The target, a CENP-V/GFA domain-containing protein from Pleosporales, had the sequence: MASPDFKPLTGHCICNTITYTLTARPLITHCCHCTYCQAETGSAFGLNTLIESYNFSITSTAQPLLANRPSPSAPDGSKHLVAYCPNKNCNTDIYSHYEANMTMVFVKAGSLDAESRKRVSPDVHIFASSKVPWMNLSGEAERGVKVYDHFYEHEDVWSTESLERRTKLRTWRAQQKVVGEDV

The starting design, a 63-residue minibinder, had the sequence: MVTAEEFLHHFVMAYISSDDDSDGDEEVFNELVRVASDYFRKNPNGNAEELRERFQEVIRRFL

Predicted complex (target, then binder):
């Protein structure tokens, strides 16, 4: 599960009430330029680093609250569960989940601490068709990072290691559902 | 209003989260990405319901 050679990534909400750790290299980091992510972040893009729940831990005694904040454009009944700081003077969004799947964590990379942020960069840019016009992504190709008008095929972007980990996660989650359904 | 782009955003993030481990799911997803790319090329101000219908047609072919 956790890699013993990996220096953990750590982060927190603005007020430090919620702290967390990633104990393995992220599966992938998305820089998403869609209008939903722009609105959600109040910024030019959303930056989310994805990891398995078993490689993500809340390390504070306090736990985040969850709110359902799906795009109004999503199908009826869709879920985008956003975890945020319970301190009413903070409310920093920290991570999210899509649908009922709590086993994939979309960590909001802006909540990583400064040292950890230096170790995270986009693996891919998505929904660049809606990128703000004043942002220039030409240097991303020099870093070997692909830019998509909308979205990608997994084999084109995910590393071999990350693809194997995704398969393991899906198998593990299916086994948890069988066990959970029996109880 | 409901936009095709924001619909697609939610759809692909839900797929990444999906717990179905069949090999056919990846083939379906890749086809949906291709369908969406073609749709946006032809319909830059497209409608979320129309894209959803296109997706359901593709999904039915794999079922």
């Amino acid at each position: 599960m956790a890699s013993p050679d990996f220096k953990p990534l750590t982060g927190h909400c603005i007020c430090n009430t919620i702290t967390y750790t990633l104990t393995a290299r992220p599966l992938i980091t998305h820089c998403c330029h869609c209008t939903y992510c722009q609105a959600e972040t109040g910024s030019a893009f959303g930056l989310n680093t994805l990891i398995e729940s078993y490689n993500f831990s809340i390390t504070s005694t306090a736990q985040p609250l969850l709110a359902n904040r799906p795009s109004p454009s999503a199908p009826d009944g869709s879920k985008h569960l956003v975890a945020y700081c319970p301190n009413k003077n903070c409310n920093t969004d920290i991570y999210s989940h899509y649908e009922a799947n709590m086993t994939m964590v979309f960590v909001k990379a802006g909540s990583l601490d400064a040292e950890s942020r230096k170790r995270v960069s986009p693996d891919v840019h998505i929904f660049a068709s809606s990128k703000v016009p004043w942002m220039n992504l030409s240097g991303e190709a020099e870093r070997g990072v692909k830019v998509y008008d909308h979205f990608y095929e997994h084999e084109d972007v995910w590393s071999t290691e990350s693809l194997e980990r995704r398969t393991k996660l899906r198998t593990w989650r299916a086994q948890q559902k069988v066990v959970g359904e029996d109880v | 209003m409901v936009t095709a782009e924001e619909f697609l955003h939610h759809f692909v993030m839900a797929y990444i989260s999906s717990d179905d481990d069949s090999d056919g799911d990846e083939e379906v997803f890749n086809e949906l990405v291709r369908v969406a790319s073609d749709y946006f090329r032809k319909n830059p101000n497209g409608n979320a319901e129309e894209l959803r219908e296109r997706f359901q047609e593709v999904i039915r072919r794999f079922l």

The binder's first helix lay across a largely aromatic surface that included target Tyr36, Tyr98, Phe106, Phe127 and Phe151. The acidic loop after it met target Arg170, Arg173 and Lys177, and the second helix ran alongside target His150 to His154. All structures and binding effects described here were computed, not measured. Each variant was made from, and compared with, the best design so far, termed the baseline.

The first variant changed binder Ala14, which only grazed target Tyr98 and Glu99, to Ser. It was predicted to bind more avidly than the starting design and became the baseline. The new hydroxyl hydrogen-bonded to target Glu99, a plausible source of the gain, although binder His10 gave up its own bond to that residue.

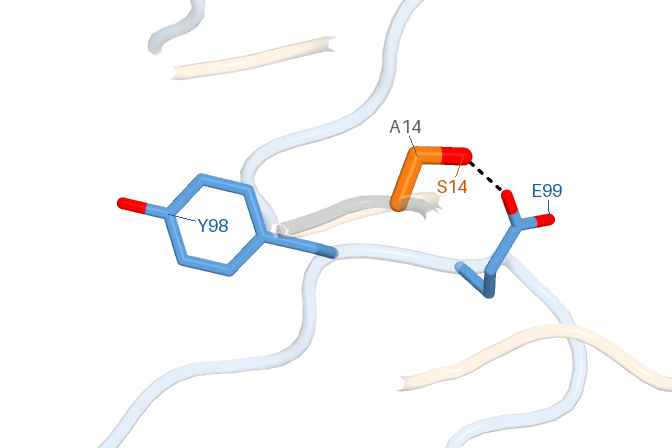
Ala14 to Ser, with the old side chain in gray, the new one in orange and target Tyr98 and Glu99 in blue. Here and below, any dashes link polar atoms that lie close in one sampled model; the text counts only contacts that most of the models share.

The next variant combined His10 to Asn, Glu26 to Trp, Asn30 to Gln and Val33 to Thr. On the target, His10 had contacted Tyr36, Tyr98 and the Ser71 loop; Glu26 had bonded to His154 and Arg166; and Asn30 and Val33 had touched Glu153 and Phe151, respectively. With these mutations in place, predicted binding fell, and the baseline stood. Asn10 retained only target Ala74, Trp26 could not preserve the salt bridge, and Gln30 made no lasting contact. Any of these losses may have contributed.

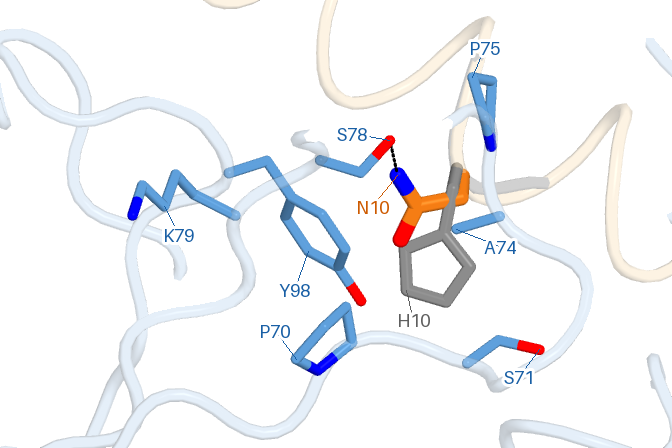
His10 to Asn, with target Pro70, Ser71, Ala74 and Tyr98.

Ser22 to Thr altered a binder loop residue with no stable target contact. The predicted outcome was essentially unchanged affinity, and the mutation was not kept. Thr22 also stayed free of the target, so its extra methyl group probably had little to act on.

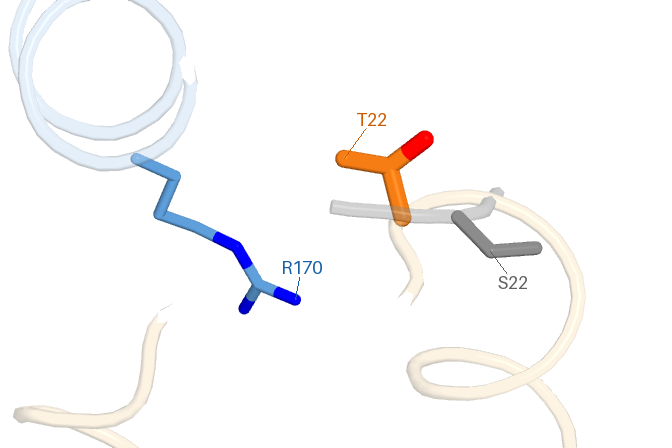
Ser22 to Thr, with target Arg170.

Asp19 to Ile was paired with Phe40 to Tyr. Asp19 had bonded to target Asn101 and Arg173, and Phe40 had rested against target His150. When both were applied, modelled binding weakened, and neither was kept. Tyr40 preserved its contact, while Ile19 lay against target Leu169, Arg170 and Arg173 without the old side-chain bonds. A wholly nonpolar residue may have suited this polar patch poorly, though its effect was not isolated.

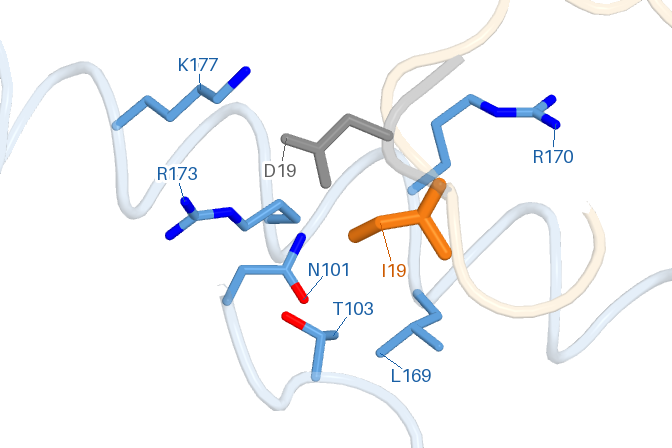
Asp19 to Ile, with target Asn101, Leu169, Arg170 and Arg173.

Ser14 to Arg and Ser18 to Met replaced serines that had hydrogen-bonded to target Glu99 and, through the backbone, target Arg173. The computed verdict was a roughly equivalent binder, so the baseline stayed. Met18 settled against target Arg166, Leu169 and Arg170, whereas Arg14 merely brushed the surface. The added packing may have offset the lost bonds.

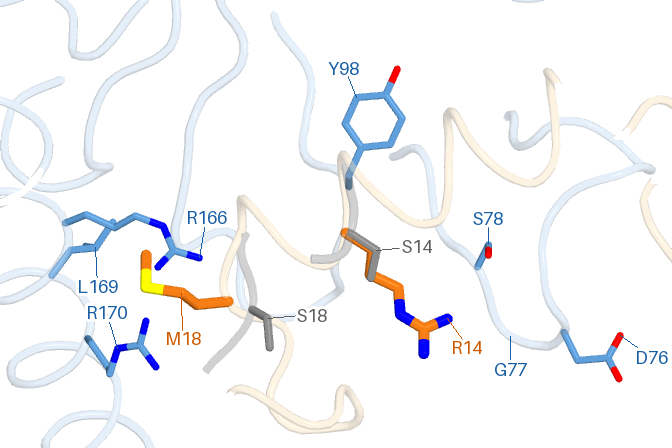
Ser14 to Arg and Ser18 to Met, with target Ser78, Tyr98, Arg166, Leu169 and Arg170.

Phe7 to Val came with Arg34 to Tyr. Phe7 had leaned on target Pro75, and Arg34 had formed a salt bridge with target Glu153. Given these mutations, the variant was expected to fall far short of the baseline and was discarded. Val7 touched target Ser73 instead, Tyr34 found no steady partner, and binder Glu6 lost its hold on target Tyr36. Poorer seating of the first helix, the missing salt bridge, or both could have been responsible.

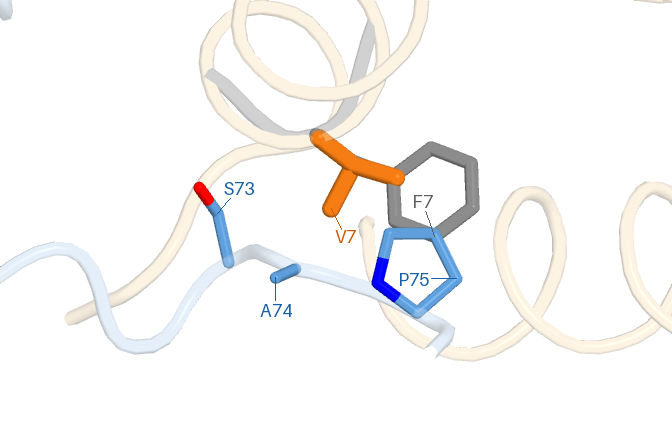
Phe7 to Val, with target Ser73, Ala74 and Pro75.

Leu8 to Phe was combined with Asp19 to Ser. Leu8 had touched target Phe127, while Asp19 had engaged target Asn101 and Arg173. This variant was predicted to bind more avidly and became the baseline. Phe8 spanned target Phe127, His150 and Phe151, suggesting that a ring covered this aromatic cluster better, although credit could not be divided between the mutations. Ser19 still touched target Arg173, without a salt bridge.

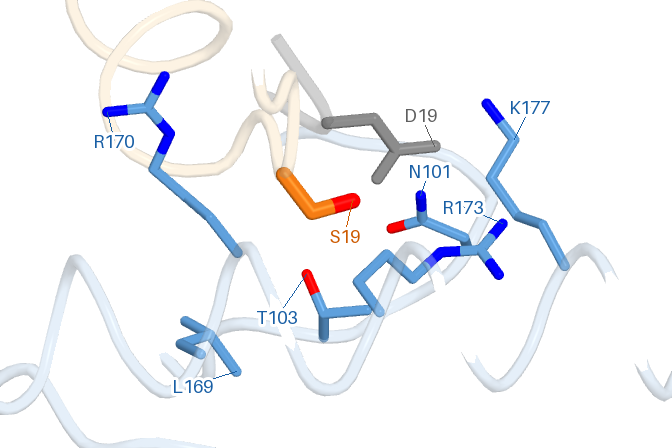
Asp19 to Ser, with target Asn101, Thr103, Arg170 and Arg173.

Another variant carried Phe7 to Ile, Ser14 to Val, Glu26 to Arg and Phe40 to Trp. The old residues' target partners were, in order, Pro75, Glu99, His154 with Arg166, and His150. With the set in place, predicted binding fell sharply, and it was dropped. Arg26 paired with target Glu155 instead, Ile7 shifted to target Pro72, and Val14 lacked the serine's hydrogen bond; Trp40 kept its partner. Reversing the charge beside target Arg166 and again removing the binder's Phe7 ring were both plausible causes.

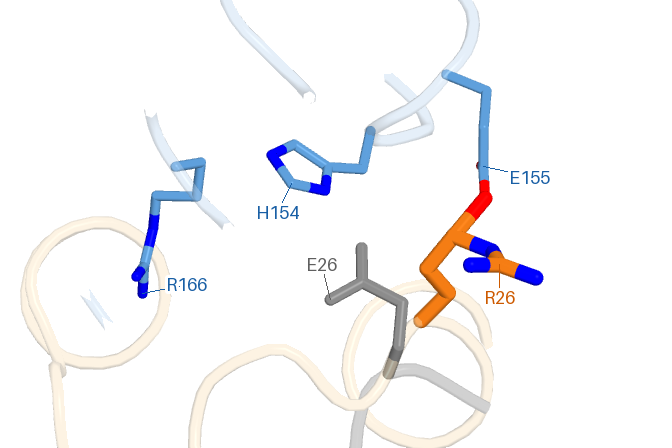
Glu26 to Arg, with target His154, Glu155 and Arg166.

His9 to Ile replaced a residue that sat among target Cys34, Tyr36 and Phe127 and hydrogen-bonded to target Tyr98. When it was applied, modelled binding weakened greatly, so His9 was retained. Ile9 still reached target Cys34 and Phe127 but neither tyrosine. The pocket appeared to need a flat, hydrogen-bonding ring more than hydrophobic bulk.

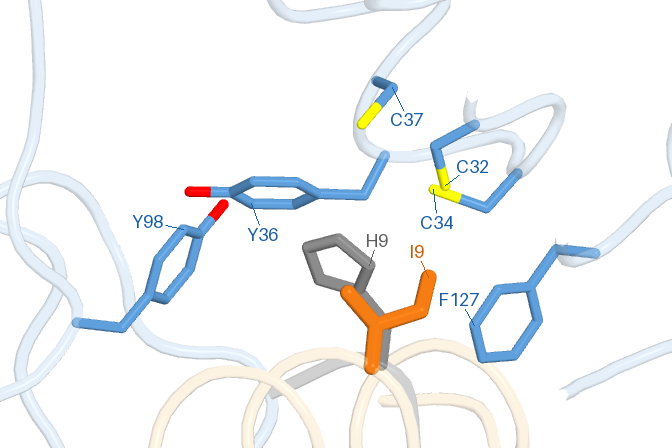
His9 to Ile, with target Cys34, Tyr36, Tyr98 and Phe127.

Phe40 to Leu changed the second-helix residue facing target His150. The computed verdict was an improved binder, which became the baseline. Leu40 kept that contact, binder Ser37 joined it, and binder Phe29 reached target His154, although binder Glu6 lost its bonds to target Thr35 and Ser71. The smaller side chain may have let the second helix settle closer.

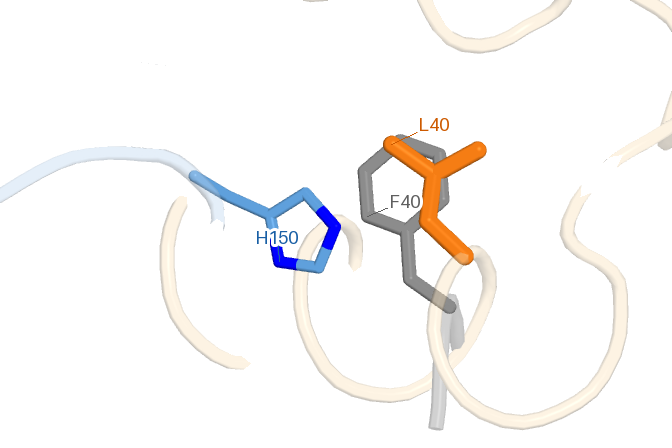
Phe40 to Leu, with target His150.

Val12 to Ala, Ile16 to Thr, Asp21 to Ala and Glu50 to Asp were made together. Val12 had touched target Phe127 and Phe151, Ile16 target Phe151 and Trp158, and Asp21 target Arg170 through a salt bridge; Glu50 had no steady partner. The variant was expected to surpass the baseline, and all four mutations were carried forward. Thr16 stayed against target Trp158 and hydrogen-bonded to target His154 and, through its backbone, target Arg166. Ala12 and Ala21 made less contact than their predecessors, but binder Met13, Ser14 and Ser17 made more. The new bonds and a closer-fitting helix probably outweighed the losses, though no mutation was isolated.

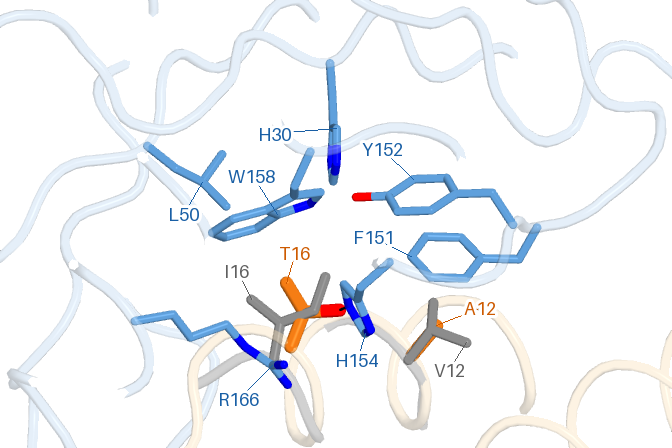
Ile16 to Thr and Val12 to Ala, with target Phe151, His154, Trp158 and Arg166.

Tyr15 to Asp was paired with Ala21 to Asn. Tyr15 had lain against target His154, its backbone bonded to target Arg166, while Ala21 skimmed target Arg170. The predicted outcome was a loss of affinity, and the baseline stood. Asp15 gained a salt bridge to target Arg166, but both it and binder Thr16 lost target His154, and Asn21 had no stable contact. The charge pair apparently did not repay uncovering that histidine.

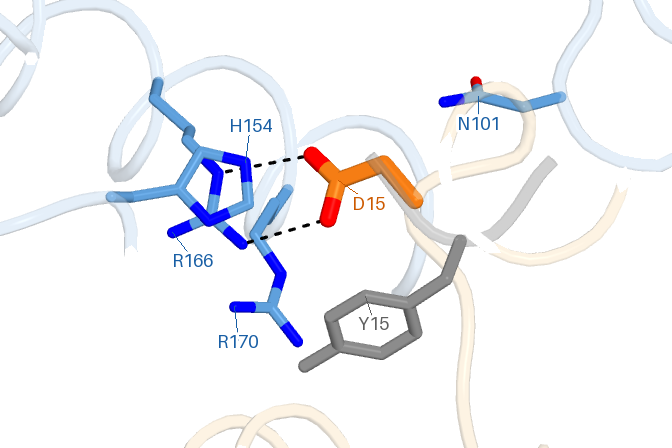
Tyr15 to Asp, with target His154, Arg166 and Arg170.

The next variant carried Glu6 to Arg, Ala12 to Val, Ser19 to Thr and Ala21 to Asn. On the target, Glu6 had touched Tyr36 and Pro72, Ala12 had met Phe151, Ser19 had bonded to Asn101 and Thr103, and Ala21 had grazed Arg170. When the mutations were applied, modelled binding persisted about unchanged, and none was kept. Arg6 bonded to target Thr35, Asn21 bonded to target Arg170, and Val12 regained target Phe127. However, Thr19 lacked the serine's bonds, and binder Phe8 and Met13 lost target Phe151, so gains and losses may have cancelled.

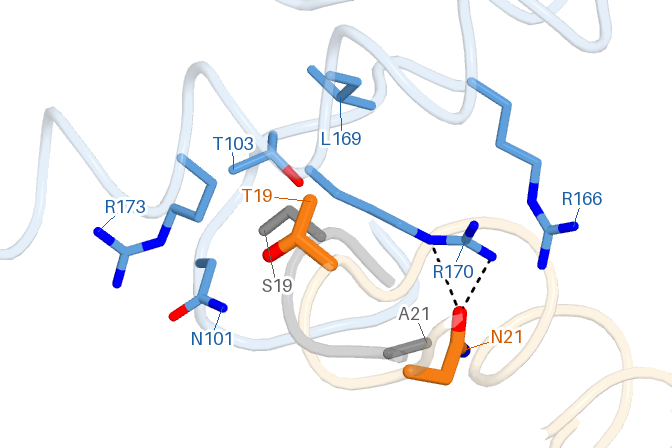
Ser19 to Thr and Ala21 to Asn, with target Asn101, Thr103, Arg170 and Arg173.

Ser17 to Arg replaced a residue tucked against target Met104 and Phe106. The computed verdict was an impaired binder, and Ser17 stayed. Arg17 made no lasting contact, and binder Glu6 and His9 both lost target Tyr36. The long, charged side chain probably could not fit this hydrophobic spot and displaced the helix.

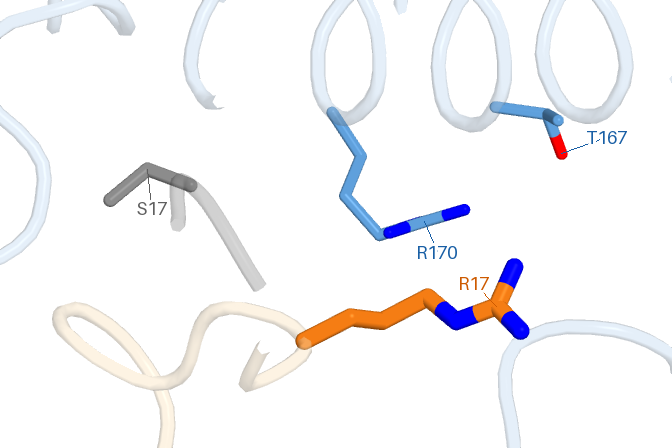
Ser17 to Arg, with the old binder laid onto the new pose and target Thr167 and Arg170 drawn.

Val2 to Phe, Glu5 to Ile, Met13 to Phe and Val33 to Ile came together. Val2 had touched target Pro72, Glu5 had hydrogen-bonded to target Thr35 and Ser130, Met13 had sat among target His30, Tyr98, Phe106 and Phe151, and Val33 had met target Phe151. Given these mutations, the variant was expected roughly to equal the baseline and was not adopted. Phe2 spread along target Pro70 to Pro72, Phe13 exchanged target His30 for Cys32 and Ile126, and Ile33 kept its partner. The broader packing may have compensated for Ile5, which made only glancing contact.

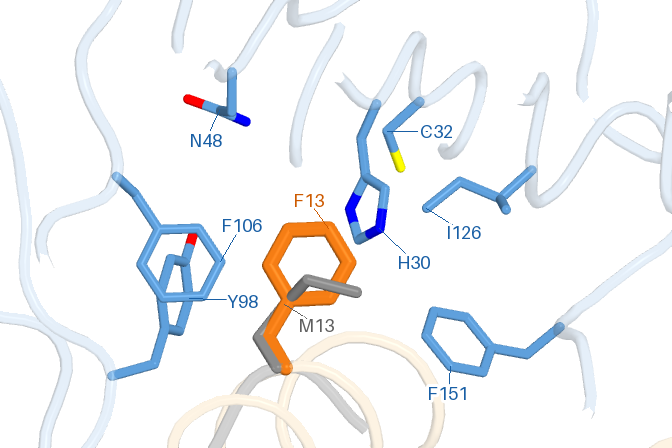
Met13 to Phe, with target His30, Cys32, Tyr98, Phe106, Ile126 and Phe151.

Tyr15 to Phe removed the hydroxyl from the binder ring beside target His154. With it in place, predicted binding stayed about level, and the baseline was retained. Phe15 still covered the histidine, though its backbone no longer bonded to target Arg166, suggesting that the ring mattered more than the hydroxyl.

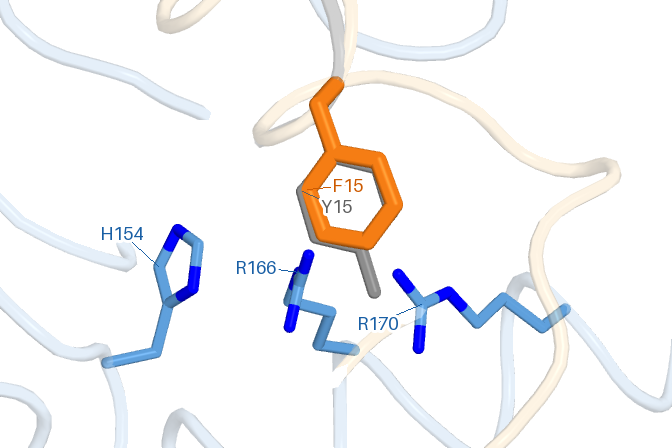
Tyr15 to Phe, with target His154, Arg166 and Arg170.

The best design overall carried Leu8 to Phe, Val12 to Ala, Ala14 to Ser, Ile16 to Thr, Asp19 to Ser, Asp21 to Ala, Phe40 to Leu and Glu50 to Asp. It was predicted to bind far better than the starting design, through a confidently modelled interface.

Its sequence was: MVTAEEFFHHFAMSYTSSSDASDGDEEVFNELVRVASDYLRKNPNGNAEDLRERFQEVIRRFL

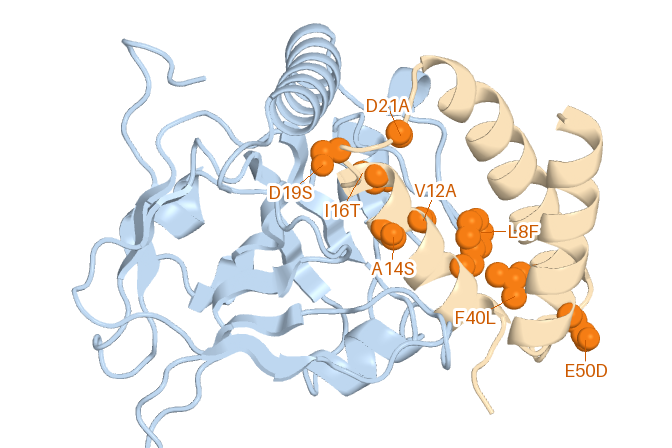
The final complex, with the target in pale blue, the binder in pale orange and side chains that differ from the start as orange spheres.

Overall, the predictions favored a first helix fitted closely to the target's aromatic surface. Single mutations gave the clearest support: histidine at binder position 9 against target Tyr36 and Tyr98, a hydrogen-bonding serine at 14, a small residue at 17 and, on the second helix, leucine at 40 beside target His150. Combined mutations pointed less firmly to aromatic rings at binder positions 8 and 15, threonine at 16 by target His154, a small polar residue at 19 and glutamate at 26 opposite target Arg166. Position 13 appeared to accept either methionine or phenylalanine.

The predictions disfavored isoleucine at binder position 9 and arginine at 17, along with variants that put a branched aliphatic residue at 7, aspartate at 15 or isoleucine at 19, or that replaced binder His10, Glu26 or Arg34. A new salt bridge did not ensure better predicted binding when established packing and hydrogen bonds were lost with it.